User: The target is a DUF669 domain-containing protein from Enterocloster.

Target sequence: MKVDYKNTEPSRIAPGQYEVTVAAFDVVTSTSGNQQVVLDYEIRKDVQQESQGMRIRFDRFTFTDNAAWKINLIAKATGVPDGYDFPSPEWFGKVMMHRSFLATVEERTYNGKTFPNVTRFDPSRQPAAQPELPVDIGGGFINIPDNVQDKGLPFN

Starting minibinder sequence: DPPDDSEEIADLIGKMRAELERLRRRGEDTPAAKEAVFRRYAAVLRAEFGAYIRGAEPFMRSLLRQ

Co-folded model of the target and the binder:
């Protein structure tokens, strides 16, 4: 076997479809002054797929009218109902945490570097319980019934 | 850090809206003229952000309706 230094590149996420869960968010201001939410996704370890546990990072959602289509796509893919209101970028980030969906990943080349890039958002095809949505009932808590108090979502 | 495609696509859509508005002001916003504007911007979207064509293109096309 011949040693080949070119075959030492770090692991990367190949193009394909992956079952993912939202693993982190951050709220930032773009250089143009727009509010953004930046999401990281984890490739689910509970689904048989390549790259389990790896993260697709820095997926940006810009809070302007011309960029809202992307917010709506991930909301729909993750089971947020039509007409649900995100009163702030932080609320969107909190709602998205731990939600699962089927991500189509392609390569994005920028400044000579290649990044995994989520280009389609579809409903998960692998059983996953989505977190319950926060309910605005004037007091900041939800009507019981079952299992939702502060299920790991940041309190609004 | 990867590029900020969300904001760049929003800027592209803004330019398309501006061209559609110019057609309207000049009374030249025929269905064919609006489709030509859309096709130019969809071609840019496909060339530079092609992976987003399915998500962004329907929104862009919806802007042709008056």
């Amino acid at each position: 076997m011949k040693v080949d230094y070119k075959n030492t590149e770090p692991s990367r996420i190949a193009p394909g479809q992956y079952e993912v869960t939202v693993a982190a968010f951050d709220v930032v201001t773009s250089t143009s002054g727009n509010q953004q939410v930046v999401l990281d996704y984890e490739i689910r370890k509970d689904v048989q797929q390549e790259s389990q546990g790896m993260r697709i990072r820095f997926d940006r959602f810009t809070f302007t009218d011309n960029a809202a289509w992307k917010i709506n796509l991930i909301a729909k893919a993750t089971g947020v109902p039509d007409g649900y209101d995100f009163p702030s970028p932080e609320w969107f980030g909190k709602v998205m945490m731990h939600r699962s969906f089927l991500a189509t990943v392609e390569e994005r080349t920028y400044n000579g570097k290649t990044f995994p890039n989520v280009t389609r958002f579809d409903p998960s095809r692998q059983p996953a319980a989505q977190p319950e949505l926060p309910v605005d009932i004037g007091g900041g808590f939800i009507n019981i019934p079952d299992n939702v108090q502060d299920k790991g979502l940041p309190f609004n | 850090d990867p590029p900020d495609d969300s904001e760049e696509i929003a800027d592209l859509i803004g330019k398309m809206r501006a061209e559609l508005e110019r057609l309207r002001r000049r009374g030249e916003d025929t269905p064919a003229a609006k489709e030509a504007v859309f096709r130019r911007y969809a071609a840019v979207l496909r060339a530079e952000f092609g992976a987003y064509i399915r998500g962004a293109e329907p929104f862009m096309r919806s802007l042709l309706r008056q």

Expert: All structures and binding effects here are computed predictions, not laboratory measurements.

User: With the starting binder as the reference, what does I9M+F59L do?

Expert: I9M+F59L is predicted to diminish binding greatly. Binder I9 in helix 1 and F59 in helix 3 both rest against target W69. The mutant cannot be placed reliably, so its contacts are unknown. The original shapes may suit that broad indole ring better, but neither change is isolated.

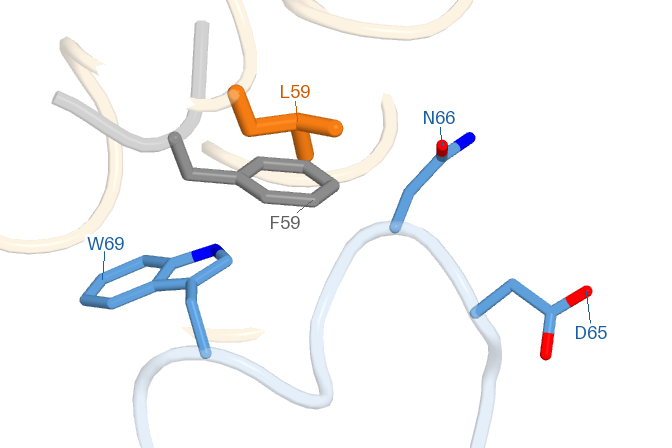
Binder F59L beside target D65, N66 and W69, with the old side chain gray, the new one orange and target residues blue. Dashes in these pictures mark polar contacts in a single prediction; some don't hold up in repeat predictions, and the text doesn't count them.

User: What about D11E+A51P?

Expert: Predicted binding is improved, and D11E+A51P becomes the reference. Binder position 11 has no stable target contact in either form, while position 51 still only grazes target E106 and T119. Nearby, binder Y52 gains contact with target E107 and R108, and binder R54 forms a salt bridge with target E106. Proline's restricted backbone may help position helix 3, though D11E could also contribute.

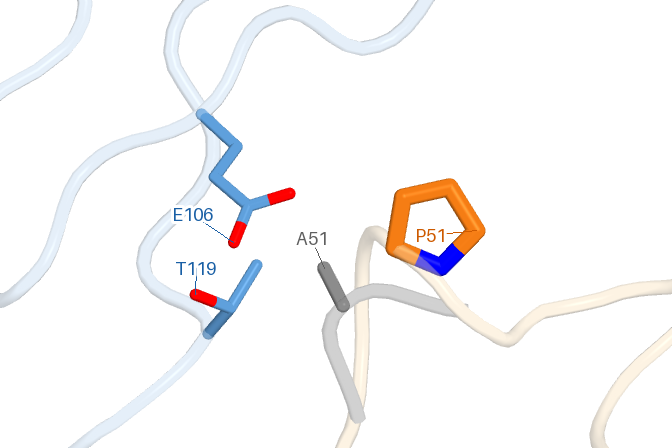
Binder A51P beside target E106 and T119.

User: How does D1F+F59P fare?

Expert: With D1F+F59P, predicted binding is sharply reduced. Binder position 1 only skims the target before and after. Binder P59 still meets target W69, but binder I53 loses its contact with that ring. Proline lacks the backbone NH used in helical hydrogen bonds, so it may distort this stretch of helix 3.

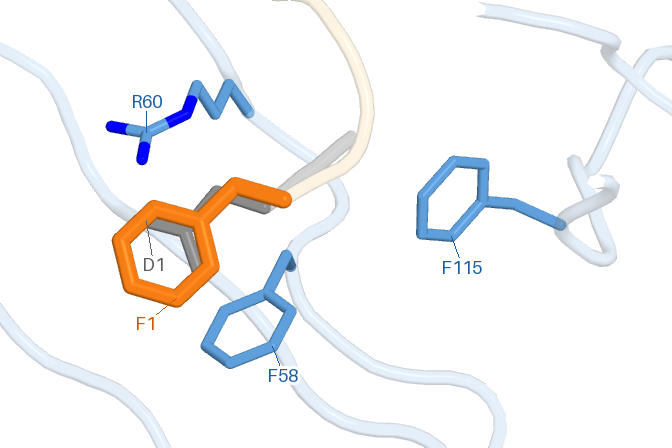
Binder D1F near target F58, R60 and F115.

User: And S6N+M16F?

Expert: S6N+M16F is predicted to boost binding, and both changes join the reference. Binder N6 keeps serine's hydrogen bonds to the backbone and side chain of target T62 and also reaches target R60 and K70. The longer amide may fit this polar site better. Binder position 16 makes no lasting target contact as either residue, but an effect on the fold remains possible.

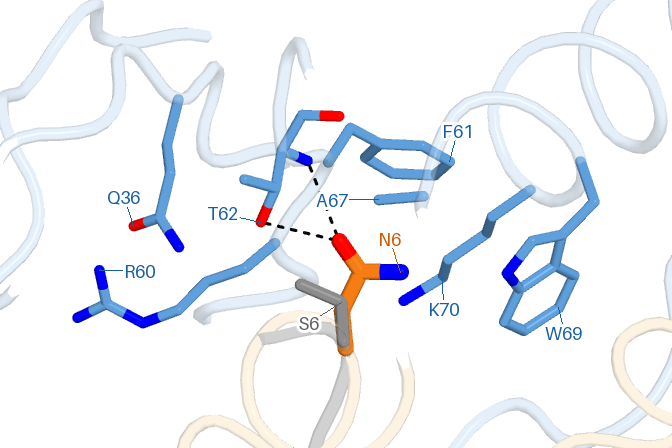
Binder S6N among target R60, T62, K70 and their neighbors.

User: What happens with D5W+N6D?

Expert: Predicted binding is reduced for D5W+N6D. Binder position 5 trades its salt bridge with target R108 for packing against it. Binder D6 retains the hydrogen bonds to target T62 and forms a salt bridge with target K70, yet binder I9 and A10 lose contact with target W69 and A67, respectively. The new charge pairing may pull helix 1 away from its hydrophobic seat.

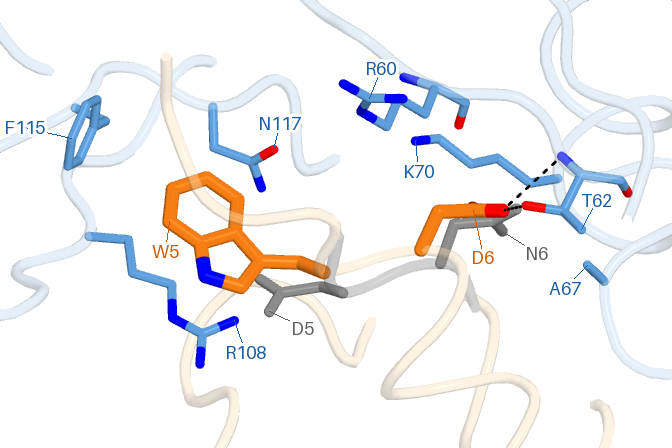
Binder N6D and D5W with target R60, T62, K70 and R108.

User: What is the result for E11L+P51E?

Expert: E11L+P51E leaves predicted binding essentially unchanged, so the reference stays. Binder L11 gives up a faint contact with target S32. Binder E51 lies against target E106 as proline does, now bringing negative charges together. That repulsion may be mild, or offset by binder P3 gaining contact with target F115.

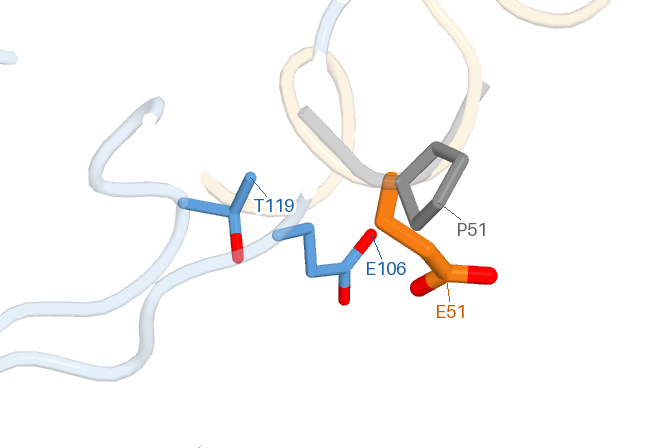
Binder P51E next to target E106 and T119.

User: How about P2M+E7S?

Expert: Predicted binding is about unchanged with P2M+E7S, which is not kept. Binder position 2 stays against target F115 while exchanging target F58 for N117. Binder E7 hydrogen-bonds to target S30, S32 and N34, whereas the shorter S7 bonds to target Q36. This polar patch may accept different arrangements, or the changes may offset each other.

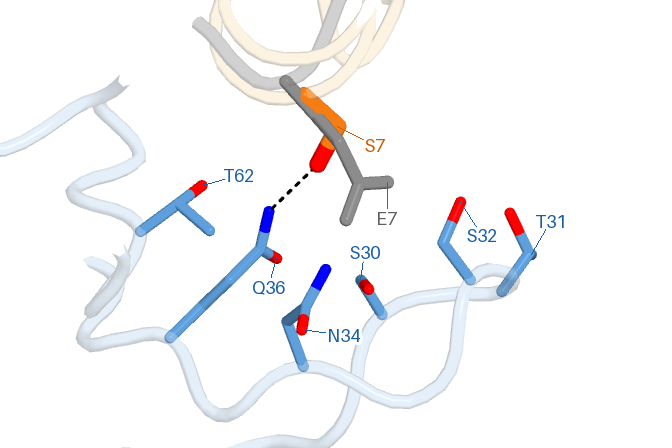
Binder E7S with target S30, S32, N34 and Q36.

User: What does D1E+R54N do?

Expert: For D1E+R54N, predicted binding is roughly unchanged, and the reference stands. Binder E1 keeps the contact with target F58 and adds a salt bridge to target R60. R54N removes a positive charge near target R120, but also loses a backbone hydrogen bond to target T119, leaving only glancing contacts. The gains and losses plausibly cancel.

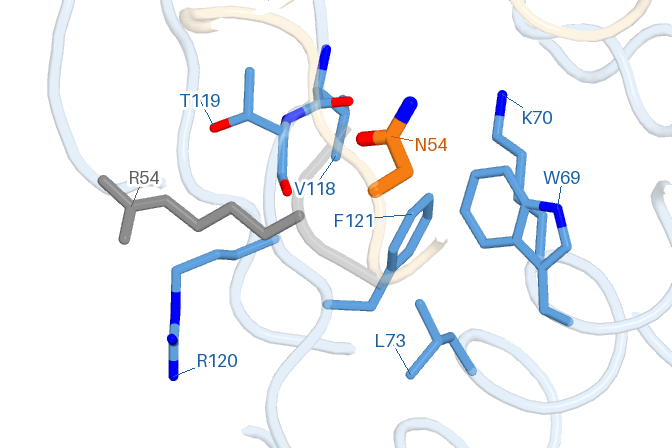
Binder R54N near target W69, L73, T119 and R120.

User: And the mutant D5W+I53G?

Expert: D5W+I53G is predicted to boost binding and becomes the reference. Binder W5 lies against target R108 in place of the salt bridge, and G53 gives up isoleucine's contact with target W69. The binder's opening loop shifts: D1 and P3 gain backbone hydrogen bonds with target Y110 and R108, respectively, and binder P2 moves from target F58 to Y110.

Tryptophan pairs well with arginine, but D5W also appears in D5W+N6D, where predicted binding is reduced. The accompanying change therefore seems to matter: N6D may be costly, I53G may let the binder settle differently, or both.

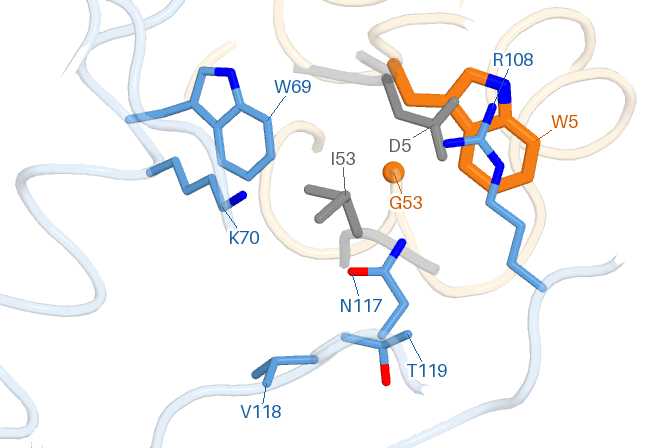
Binder D5W and I53G with target W69, R108, N117 and T119.

User: What comes of I13L+A56V?

Expert: Predicted binding is greatly reduced by I13L+A56V. Binder I13 sits against target N66, while L13 only brushes target N66 and W69. Binder V56 keeps alanine's contact with target W69, but binder D1 and P2 lose their hold on target Y110. Valine is bulkier and less suited to helices, so it may disturb the fit, though the looser contact at position 13 could matter too.

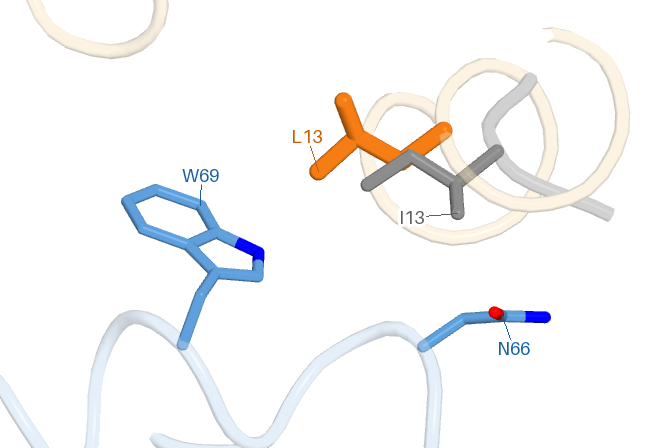
Binder I13L beside target N66 and W69.

User: How does A10Y+Y52F compare?

Expert: A10Y+Y52F is predicted to diminish binding substantially. Binder Y10 adds target T62 and W69 to alanine's contacts with N66 and A67. Binder F52 extends beyond target N117 to E106, R108 and T119. However, the binder's loop loses its backbone hydrogen bonds with target Y110 and R108. A large ring at position 10 may wedge the binder out of place, or the missing hydroxyl at 52 may contribute.

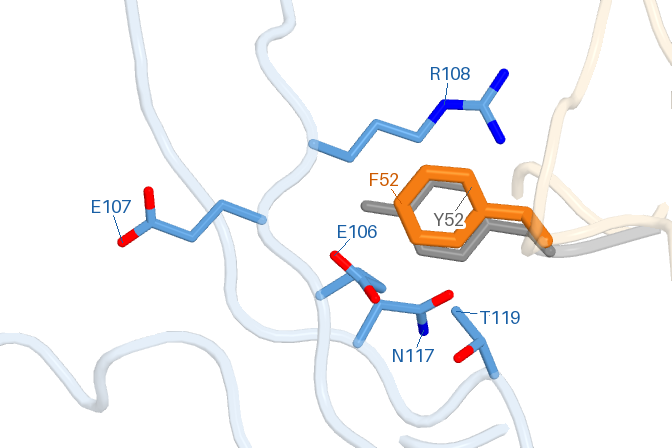
Binder Y52F among target E106, R108, N117 and T119.

User: What about G55W+A56I?

Expert: With G55W+A56I, predicted binding is strongly reduced. Binder G55 scarcely reaches target W69 and L73, whereas W55 presses against target L73, T119 and R120. Binder position 56 still meets target W69, but binder Y52 loses target N117, and binder D1 and P2 lose target Y110. Added bulk on helix 3 may tilt the whole binder.

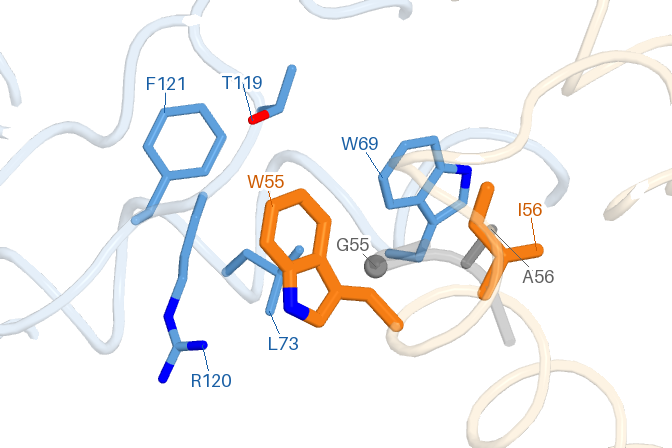
Binder G55W and A56I with target W69, L73, T119 and R120.

User: What is the effect of N6E+E7D?

Expert: N6E+E7D is predicted to diminish binding by a large margin. Binder E6 gains a salt bridge with target K70, but loses the hydrogen bonds to target T62 and approaches the negatively charged target D59. Binder D7 retains the bonds to target S30, S32 and N34 but no longer rests on T62. Losing the grip on T62 is a likely cause, and both changes share in that loss.

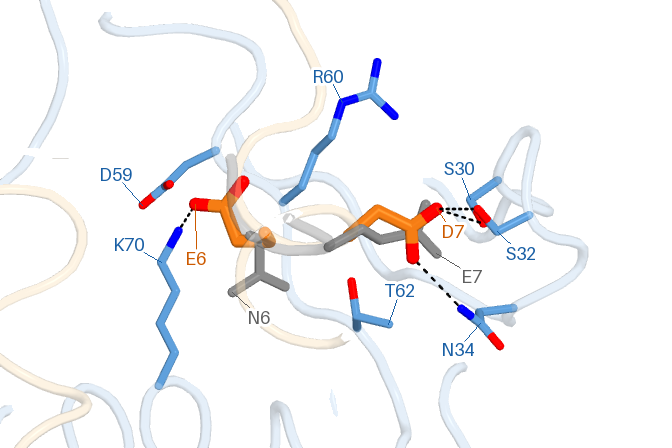
Binder E7D and N6E with target S30, S32, N34, D59, T62 and K70.

User: And W5G+G55F?

Expert: Predicted binding is heavily reduced for W5G+G55F. Without its indole, binder position 5 hardly reaches target R108. Binder F55 turns glycine's marginal contact into broad packing that includes target W69, L73 and F121, yet binder D1, D4 and E7 lose hydrogen bonds to target Y110, Q36 and S32, respectively. Either the lost tryptophan or the added phenyl ring could be responsible.

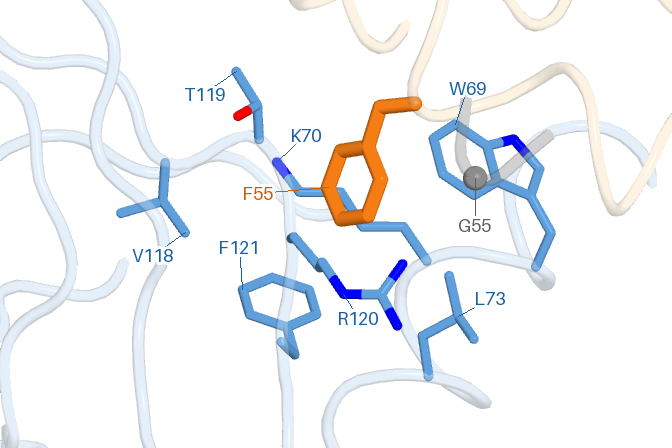
Binder G55F among target W69, K70, L73, T119, R120 and F121.

User: How does G55R+A56I turn out?

Expert: G55R+A56I leaves predicted binding much reduced. Where glycine makes little contact, binder R55 lies against target R120, placing positive charges together. Binder I56 remains on target W69, while binder P51 loses target E106 and binder D1 and P2 lose target Y110. Repulsion may contribute, but crowding would better explain why the mutants with uncharged W55 or F55 also fare poorly.

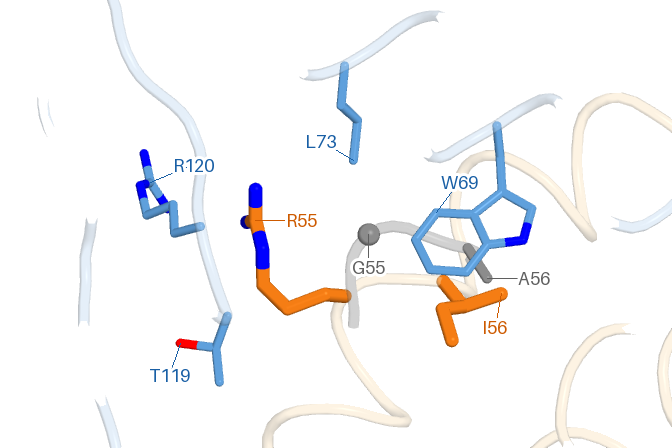
Binder G55R and A56I beside target W69, L73, T119 and R120.

User: What does P2Y+I9M give?

Expert: P2Y+I9M is predicted to diminish binding. Binder Y2 keeps proline's contacts with target Y110 and F115 and adds R108, while binder M9 still meets target W69. Binder D1 loses its backbone hydrogen bond with target Y110, perhaps because the loop is less rigid. Both mutants containing I9M have reduced predicted binding, which suggests a preference for isoleucine without isolating it.

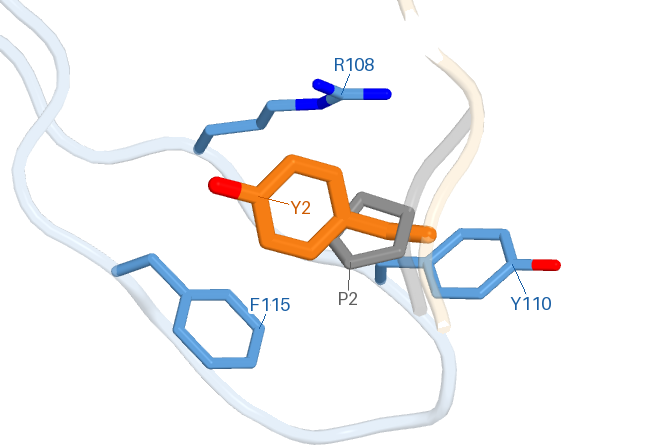
Binder P2Y beside target R108, Y110 and F115.

User: Which design is best overall?

Expert: It is the reference carrying W5, N6, E11, F16, P51 and G53, that is, D5W+S6N+D11E+M16F+A51P+I53G. Its predicted binding is greatly improved over the start, and its interface is modelled with confidence.

Final sequence: DPPDWNEEIAELIGKFRAELERLRRRGEDTPAAKEAVFRRYAAVLRAEFGPYGRGAEPFMRSLLRQ

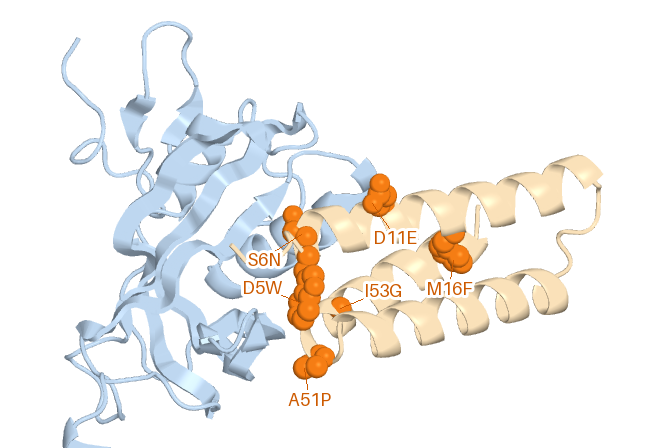
The final complex, with the target pale blue, the binder pale orange and side chains that differ from the start as orange spheres.

User: What does this target want from a binder?

Expert: The predictions favor a close hydrophobic fit around target W69, supplied by binder I9, A56 and F59. Beside it, binder A10 and I13 rest against target N66, which also hydrogen-bonds to binder R17.

On the polar side, they favor a neutral amide at binder position 6 for hydrogen bonding to target T62, with binder E7 reaching target S30, S32 and N34, and binder D4 reaching target Q36. The preferred design sets an aromatic W5 against target R108 and its proline-rich opening loop along target Y110 and F115. In helix 3, binder P51 and Y52 cover target E106, T119 and N117, followed by glycine at 53.

Because the changes come in pairs, preferences at single positions remain inferences. The predictions argue against larger residues at binder positions 10, 55 and 56, acidic residues at 6, and the tested replacements of I9, I13 and F59. They favor keeping the loop's hydrogen bonds and the helices' close fit over adding bulk or salt bridges at their expense.